The target was an HTH luxR-type domain-containing protein from Bacteroidota.

Target sequence: MNREKDVVPSIMGIDTQDIKMIELIAEGRTYSEISEELKVKPSKVETLRKLLISKTRTRNTASLVSFAYRYGLLKV

Starting minibinder sequence: SNPPVSKKDFAKIEKLLKEIAKTNPLFPELVADLWLPDVPKKSPKEIRALYEWTKKRAEESPNPANKLNFEVAKKILKIVEQ

Computed backbone of the complex, before any changes:
Amino acid sequence: MNREKDVVPSIMGIDTQDIKMIELIAEGRTYSEISEELKVKPSKVETLRKLLISKTRTRNTASLVSFAYRYGLLKV
Amino acid sequence: SNPPVSKKDFAKIEKLLKEIAKTNPLFPELVADLWLPDVPKKSPKEIRALYEWTKKRAEESPNPANKLNFEVAKKILKIVEQ
């Protein structure tokens, strides 16, 4: 059976876990709620967010979400 | 039996993505620059997984960005499977 970690699609170097995190941020979920949903430590959520902002050359969390909608990372 | 993308295939992909970036506002150079380093890291299975994922998203949410991502993934897959 396909394990998500072995064949996890990524687009623009952004994988499905990253996309799910951005989706939860866009829904207004707290870091604690995101940490629970993704099954990672809250410190990991902050690390992933900063990495994605750097990678996408966006300015902050709001522009990261805007980027994700504009270029097809999030469903509309 | 999952060799990396060949130098010739990568050159074709690079040309493809740069051409799209010249004309499509949904695929600026920033977006092309994110696609380009990601592709040679992928196995053929990962490229097909990207194709299937973008296809499903374009079917479920047929907006211009999702359709473009599907078309780009499809063209990349065709290059590496030839």
């Amino acid at each position: 059976m396909n394990r998500e970690k072995d064949v996890v699609p990524s687009i623009m170097g952004i994988d499905t876990q990253d996309i799910k995190m951005i989706e939860l941020i866009a829904e207004g979920r707290t870091y604690s709620e995101i940490s629970e949903e993704l099954k990672v430590k809250p410190s990991k959520v902050e690390t992933l967010r900063k990495l994605l902002i750097s990678k996408t050359r966006t300015r902050n969390t709001a522009s990261l979400v805007s980027f994700a909608y504009r270029y097809g990372l999030l469903k509309v | 039996s999952n060799p990396p993308v060949s130098k010739k295939d990568f050159a074709k992909i690079e040309k493809l993505l740069k051409e799209i970036a010249k004309t499509n506002p949904l695929f600026p150079e920033l977006v092309a620059d994110l696609w380009l380093p990601d592709v040679p890291k992928k196995s053929p299975k990962e490229i097909r997984a990207l194709y299937e994922w973008t296809k499903k998203r374009a079917e479920e949410s047929p907006n211009p960005a999702n359709k473009l991502n599907f078309e780009v993934a499809k063209k990349i897959l065709k290059i590496v499977e030839q």

All structures and effects on binding described here were computed, and none has been tested by experiment.

The D33G variant was predicted to bind far worse than the starting design. Asp33, in the binder's second helix, had only grazed target Arg57, yet with glycine there the model found no reliable binding arrangement. So slight a contact hardly explains the loss. Glycine may have destabilized the helix, and it also removed a negative charge near the arginine. The starting design remained the baseline.

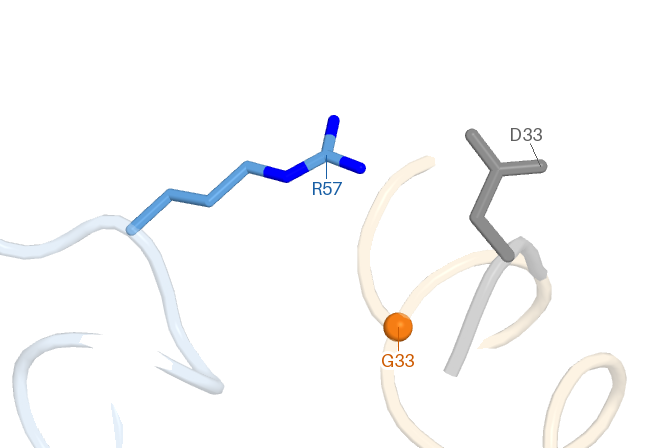
D33G laid onto the earlier design's pose near target Arg57, with the old side chain gray, the new one orange and target residues blue. These views use one predicted model apiece and draw its polar contacts as dashes; the text goes by what most predictions agree on, which may be fewer bonds.

With P37A, predicted binding was improved. Neither proline nor alanine at this position in the second helix made a lasting contact with the target. Proline lacks the amide hydrogen needed for helical hydrogen bonding, so alanine may have steadied the segment between binder Trp35 and Asp38, both of which touched the target. This variant became the baseline.

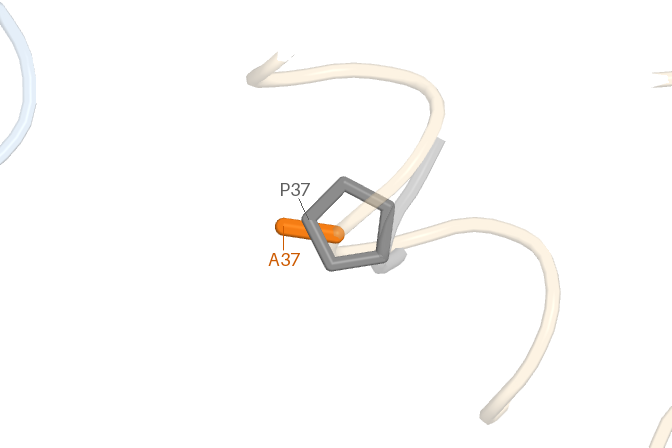
Close-up of P37A, with no target residue near enough to be drawn.

V39I left predicted binding essentially unchanged. Position 39, also in the second helix, stayed off the interface with either side chain, so the extra methyl group had no target surface to cover. Elsewhere, binder Lys45 came to rest against target Val7, without evident benefit. The mutation was not kept.

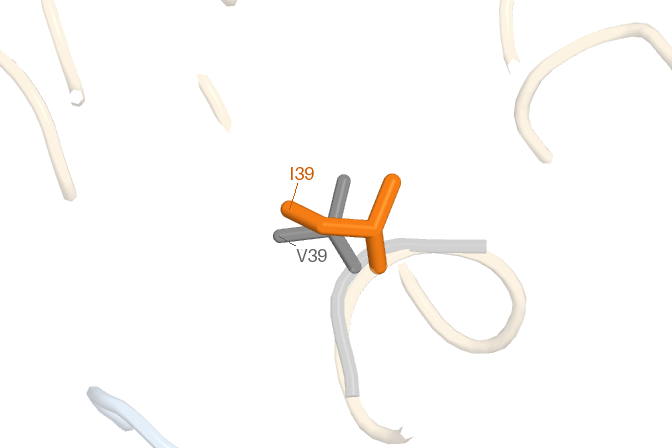
Close-up of V39I, with no target residue within drawing range.

The V31I variant came out level with the baseline in the prediction. Val31, in the binder's second helix, lay against target Met12 and Tyr71, and isoleucine preserved those contacts while also reaching Phe67. This hydrophobic patch appeared to accept a slightly larger aliphatic side chain without rewarding it. Valine was retained.

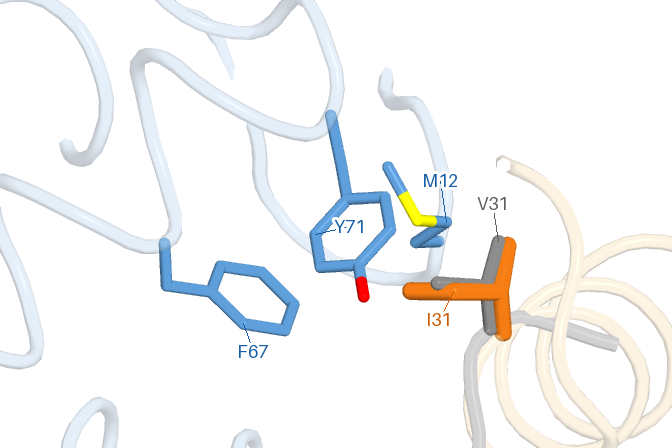
V31I beside target Met12, Phe67 and Tyr71.

A49W was expected to bind about as well as the baseline. In the binder's third helix, Ala49 had touched target Val7, whereas tryptophan lay against Pro9, Ser10 and Thr16. Binder Arg57 gained packing against target Leu74 and Lys75, but binder Trp53 lost its contact with Pro9. The new ring may therefore have traded one set of interactions for another, and it was not carried forward.

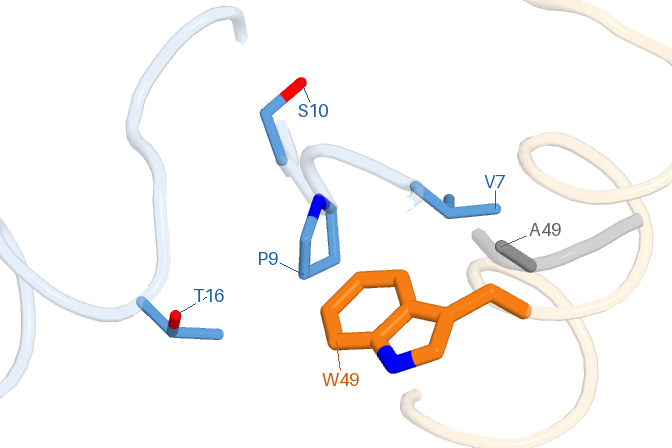
A49W with target Val7, Pro9, Ser10 and Thr16.

For E60L, the prediction showed no real change in binding. Glu60, in the binder's third helix, had formed a salt bridge with target Lys75, and leucine made no persistent target contact. The ion pair seemed to contribute little, as is common when water competes for both charges. The baseline kept Glu60.

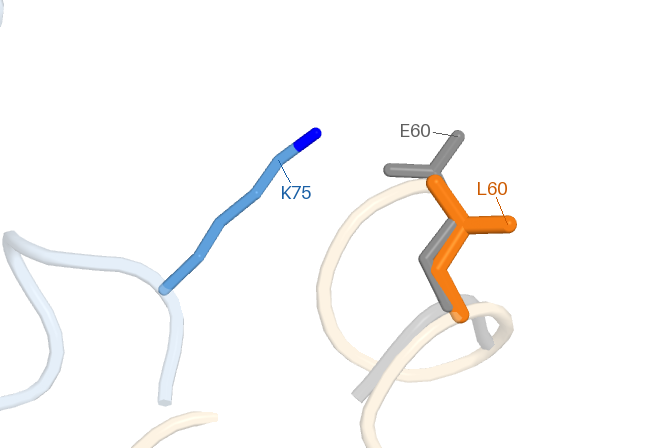
E60L next to target Lys75.

L30F + W35R came out far behind in the prediction. Both positions lay in the binder's second helix, where Leu30 had packed against target Arg57 and Trp35 against Ile11 and Met12. The variant could not be placed on the target with confidence. Exchanging an indole for a charged group beside two hydrophobic residues was a plausible cause, although the bulkier Phe30 could also have interfered. Both mutations were discarded.

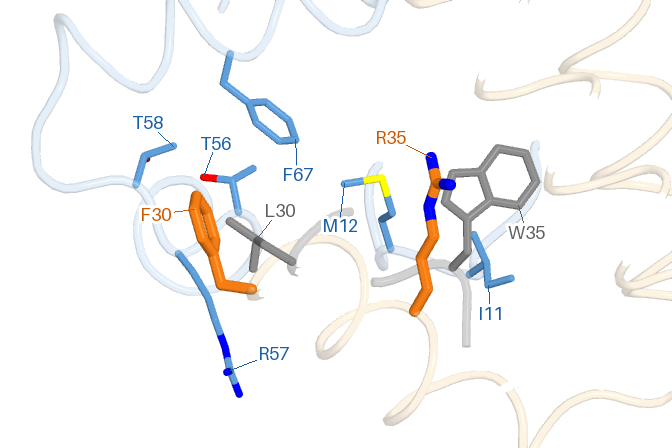
L30F + W35R with target Ile11, Met12, Thr56, Arg57, Thr58 and Phe67.

K42G was expected to be a weaker binder. From the loop after the binder's second helix, Lys42 had hydrogen-bonded to both the side chain and the backbone of target Ser10. Glycine had no side chain to offer and made no stable contact. The result suggested that this polar attachment to the target's N-terminal loop mattered, though added flexibility in the binder's own loop may have contributed. Lys42 stayed in the baseline.

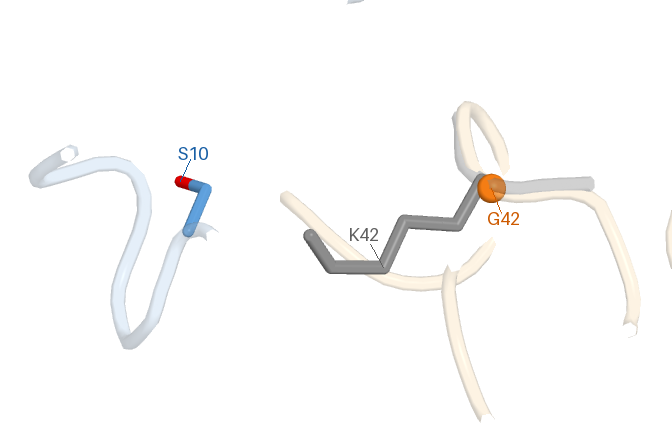
K42G beside target Ser10.

Predicted binding was sharply reduced by L26M + W35Q. Leu26, in a binder loop, had only brushed target Arg70 and Tyr71, while Trp35 had covered Ile11 and Met12. No dependable model of the complex emerged. As with arginine, a polar replacement for Trp35 accompanied the loss of a defined pose, which pointed to a need for hydrophobic bulk there, although a contribution from Met26 could not be excluded. Neither change was adopted.

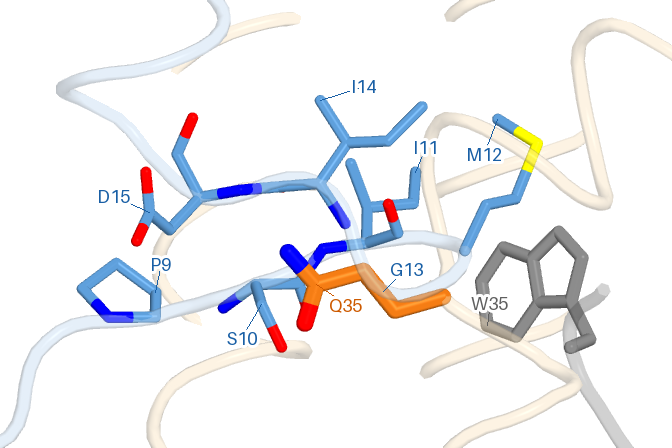
W35Q laid onto the earlier design's pose, beside the target segment from Pro9 to Asp15.

The D38Q + K42F variant was predicted to bind much worse. Binder Asp38 had hydrogen-bonded to target Ser10 and the backbone of Gly13, and had packed against Met12 and Gly13. Glutamine kept only the packing on Gly13. Phe42, whose ring could not replace the hydrogen bonds of lysine, scarcely reached Ser10. Together the mutations removed the polar grip of these positions on the target loop, which probably explained the large loss, and the baseline stood.

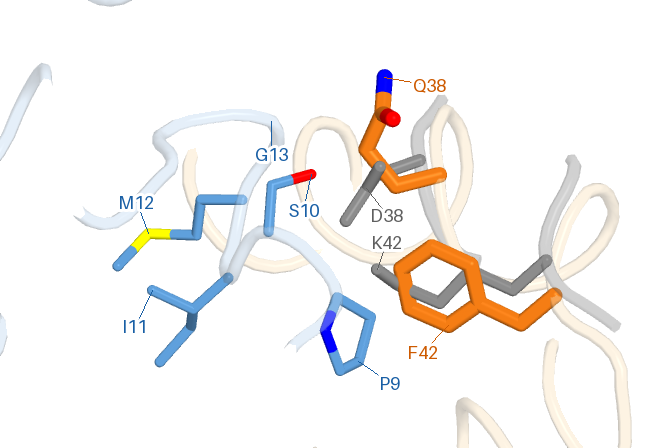
D38Q + K42F with target Pro9, Ser10, Ile11, Met12 and Gly13.

P4L + P40K came out ahead in the prediction. Position 4, in the binder's N-terminal loop, and position 40, in its second helix, had no sustained target contact before or after mutation. Binder Lys45 gained packing against target Val7, but that contact had also appeared with V39I to no effect, so the contacts offered little explanation. Removing another helical proline may have favored the bound conformation, though the two mutations were not tested separately. Both joined P37A in the new baseline.

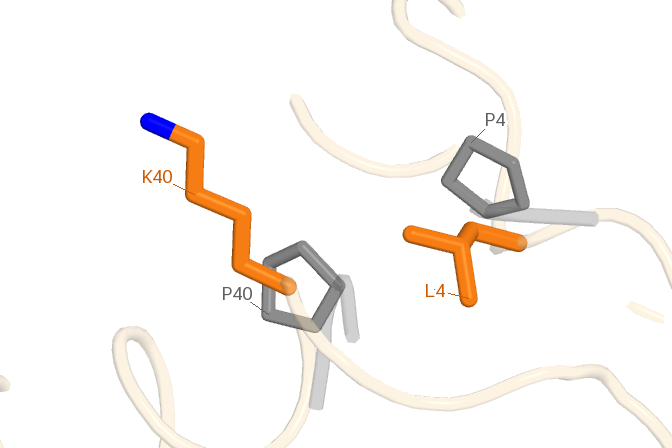
Close-up of P4L + P40K, with no target residue close enough to be shown.

V31F was expected to be a much weaker binder. In the current baseline, Val31 contacted target Met12, Phe67 and Tyr71, while phenylalanine touched the aromatic residues but lost Met12. The disturbance spread: binder Pro28 left target Tyr71, Leu34 left Lys55, and Lys42 lost its hydrogen bond to the Ser10 backbone. New contacts from binder Trp53 to target Ser10 and Asp15, and from Thr54 to Ile11, did not compensate. Since isoleucine had been tolerated, the ring was probably too large for the site and shifted the binder. It was not retained.

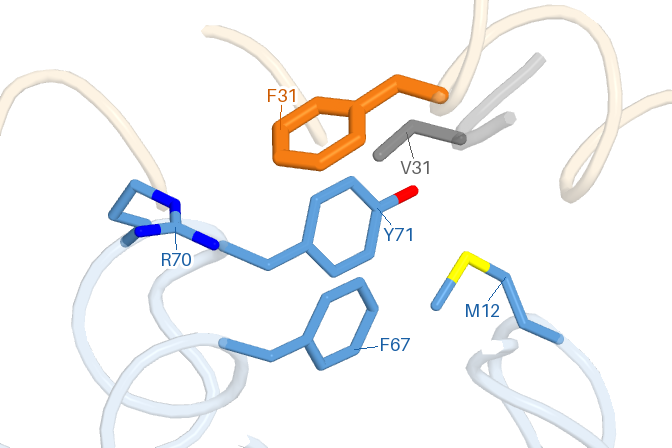
V31F among target Met12, Phe67, Arg70 and Tyr71.

The D33E + N66T variant was predicted to bind better. Asp33 made no steady target contact in this baseline, whereas the longer glutamate formed a salt bridge with target Arg57. In the binder's fourth helix, Thr66 packed against target Gly72, which asparagine had only skimmed. A glycine leaves its backbone accessible, and this may have suited the compact threonine. Nearby, binder Trp53 gained contact with target Leu73, and binder Arg57 packed against Leu74 and Lys75 while losing its hydrogen bond to the Gly72 backbone. The gain could not be assigned to either mutation alone, and both entered the baseline.

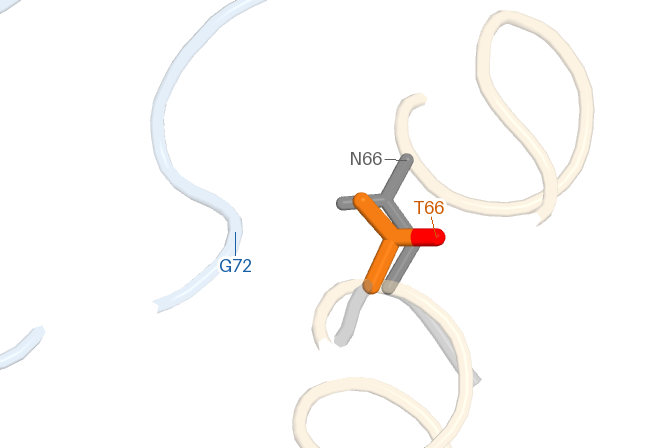
N66T beside target Gly72.

With V31E + A49Y, predicted binding was greatly reduced. Glu31 still lay against target Met12 and Tyr71, but now placed a carboxylate on a hydrophobic patch. Tyr49 lost the contact that alanine had made with target Val7. Binder Leu34 gained target Phe67, while Trp53, Arg57 and Ser61 of the binder lost packing on target Leu73, Leu74 and Lys75, respectively. Because position 49 had earlier accepted tryptophan, the cost of shielding Glu31 from water was the likelier cause, although this variant did not isolate it. The baseline was left as it was.

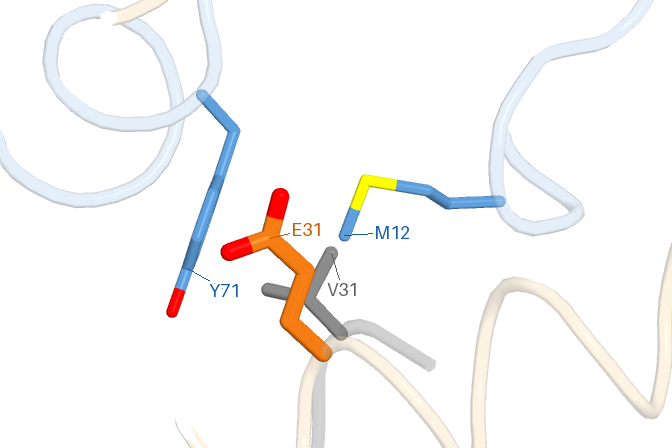
V31E against target Met12 and Tyr71.

L26K + E33D was predicted to bind about the same as the baseline. Like the leucine it replaced, Lys26 stayed at the rim of the interface, where it just touched target Tyr71. The return to Asp33 removed the salt bridge with target Arg57, and binder Val31 lost contact with target Met12. Unless Lys26 offset these losses, the salt bridge was dispensable, which hinted that Thr66 had mattered more in the earlier gain. Leu26 and Glu33 were kept.

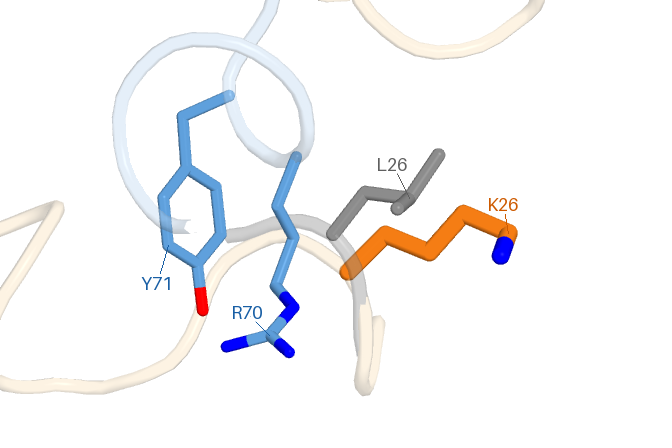
L26K near target Arg70 and Tyr71.

D38W + R57M fell far behind in the prediction. Asp38 had hydrogen-bonded to target Ser10 and the Met12 backbone, whereas tryptophan only packed against Gly13. In the third helix, binder Arg57 had formed a salt bridge with target Glu23, hydrogen-bonded to the Leu73 backbone and lain along Leu74 and Lys75. Methionine retained only the Lys75 contact. Binder Lys42 also lost its bonds to target Ser10, and Trp53 lost Leu73. A new contact from binder Thr54 to target Ile11 and a restored salt bridge from Glu60 to Lys75 did not make up the difference. Polar anchors were lost at both ends of the target chain, and their separate shares remained unknown. Neither mutation was kept.

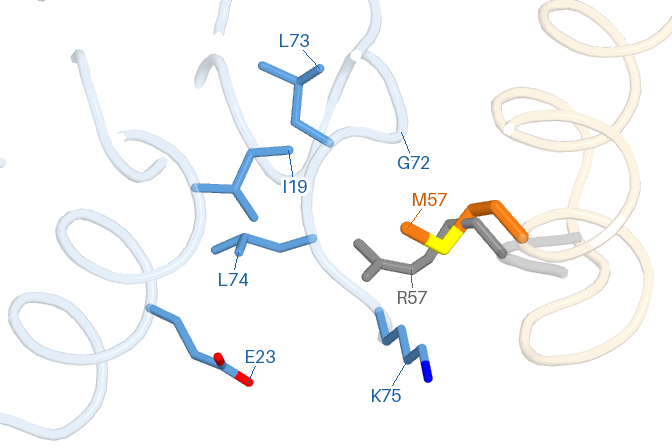
R57M with target Ile19, Glu23, Gly72, Leu73, Leu74 and Lys75.

The P25D + W35L variant was predicted to bind worse. Position 25, in a binder loop, made only glancing contact with target Tyr71 as either proline or aspartate. Leu35 barely reached target Ile11 and Met12, against which tryptophan had packed. Leucine preserved the hydrophobic character but apparently lacked the size to cover this surface. The loss was milder than in the variants with arginine or glutamine here, although each carried a different second mutation. The baseline was unchanged.

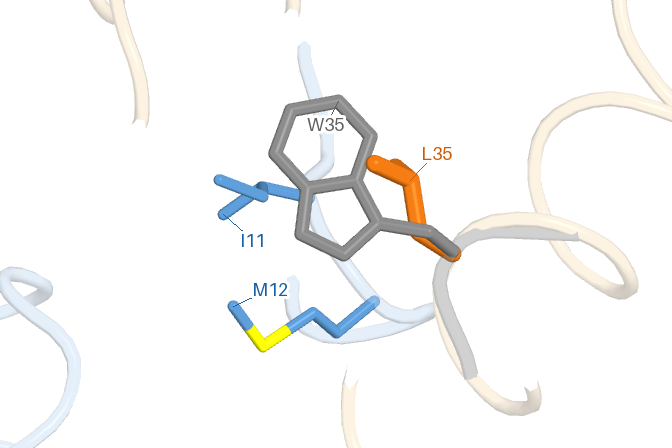
W35L beside target Ile11 and Met12.

The best design overall carried P4L + D33E + P37A + P40K + N66T. It was predicted to bind far better than the starting design, and its interface was modeled with confidence.

Final sequence: SNPLVSKKDFAKIEKLLKEIAKTNPLFPELVAELWLADVKKKSPKEIRALYEWTKKRAEESPNPATKLNFEVAKKILKIVEQ

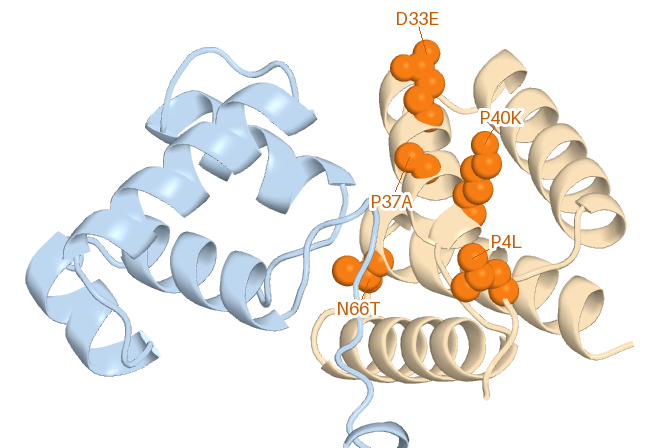
The final complex, with the target pale blue, the binder pale orange and side chains that differ from the start as orange spheres.

The predictions favored a binder that covered the target's hydrophobic Ile11, Met12 and Tyr71 with closely fitting side chains. Binder position 31 suited valine or isoleucine, and position 35 did best with the broad ring of tryptophan. Pro28, Leu30, Leu34, Leu50, Trp53, Ala65 and Asn69 completed the modeled binding surface, although their individual importance was not tested. Hydrogen-bonding side chains were favored at the edges: binder Asp38 and Lys42 for the target loop around Ser10, and binder Arg57 for target Glu23 and the Leu73 backbone. Thr66 against target Gly72 and an acidic residue at position 33 were part of the preferred design, though the salt bridges from positions 33 and 60 appeared optional.

The predictions also favored variants that replaced the prolines at positions 37 and 40 of the second helix, the latter tested only together with P4L. They argued against glycine at 33 or 42, an aromatic or charged residue at 31, a smaller or polar residue at 35, and nonpolar replacements for the polar anchors at 38, 42 and 57. Extra bulk at 39 or 49 brought no predicted benefit.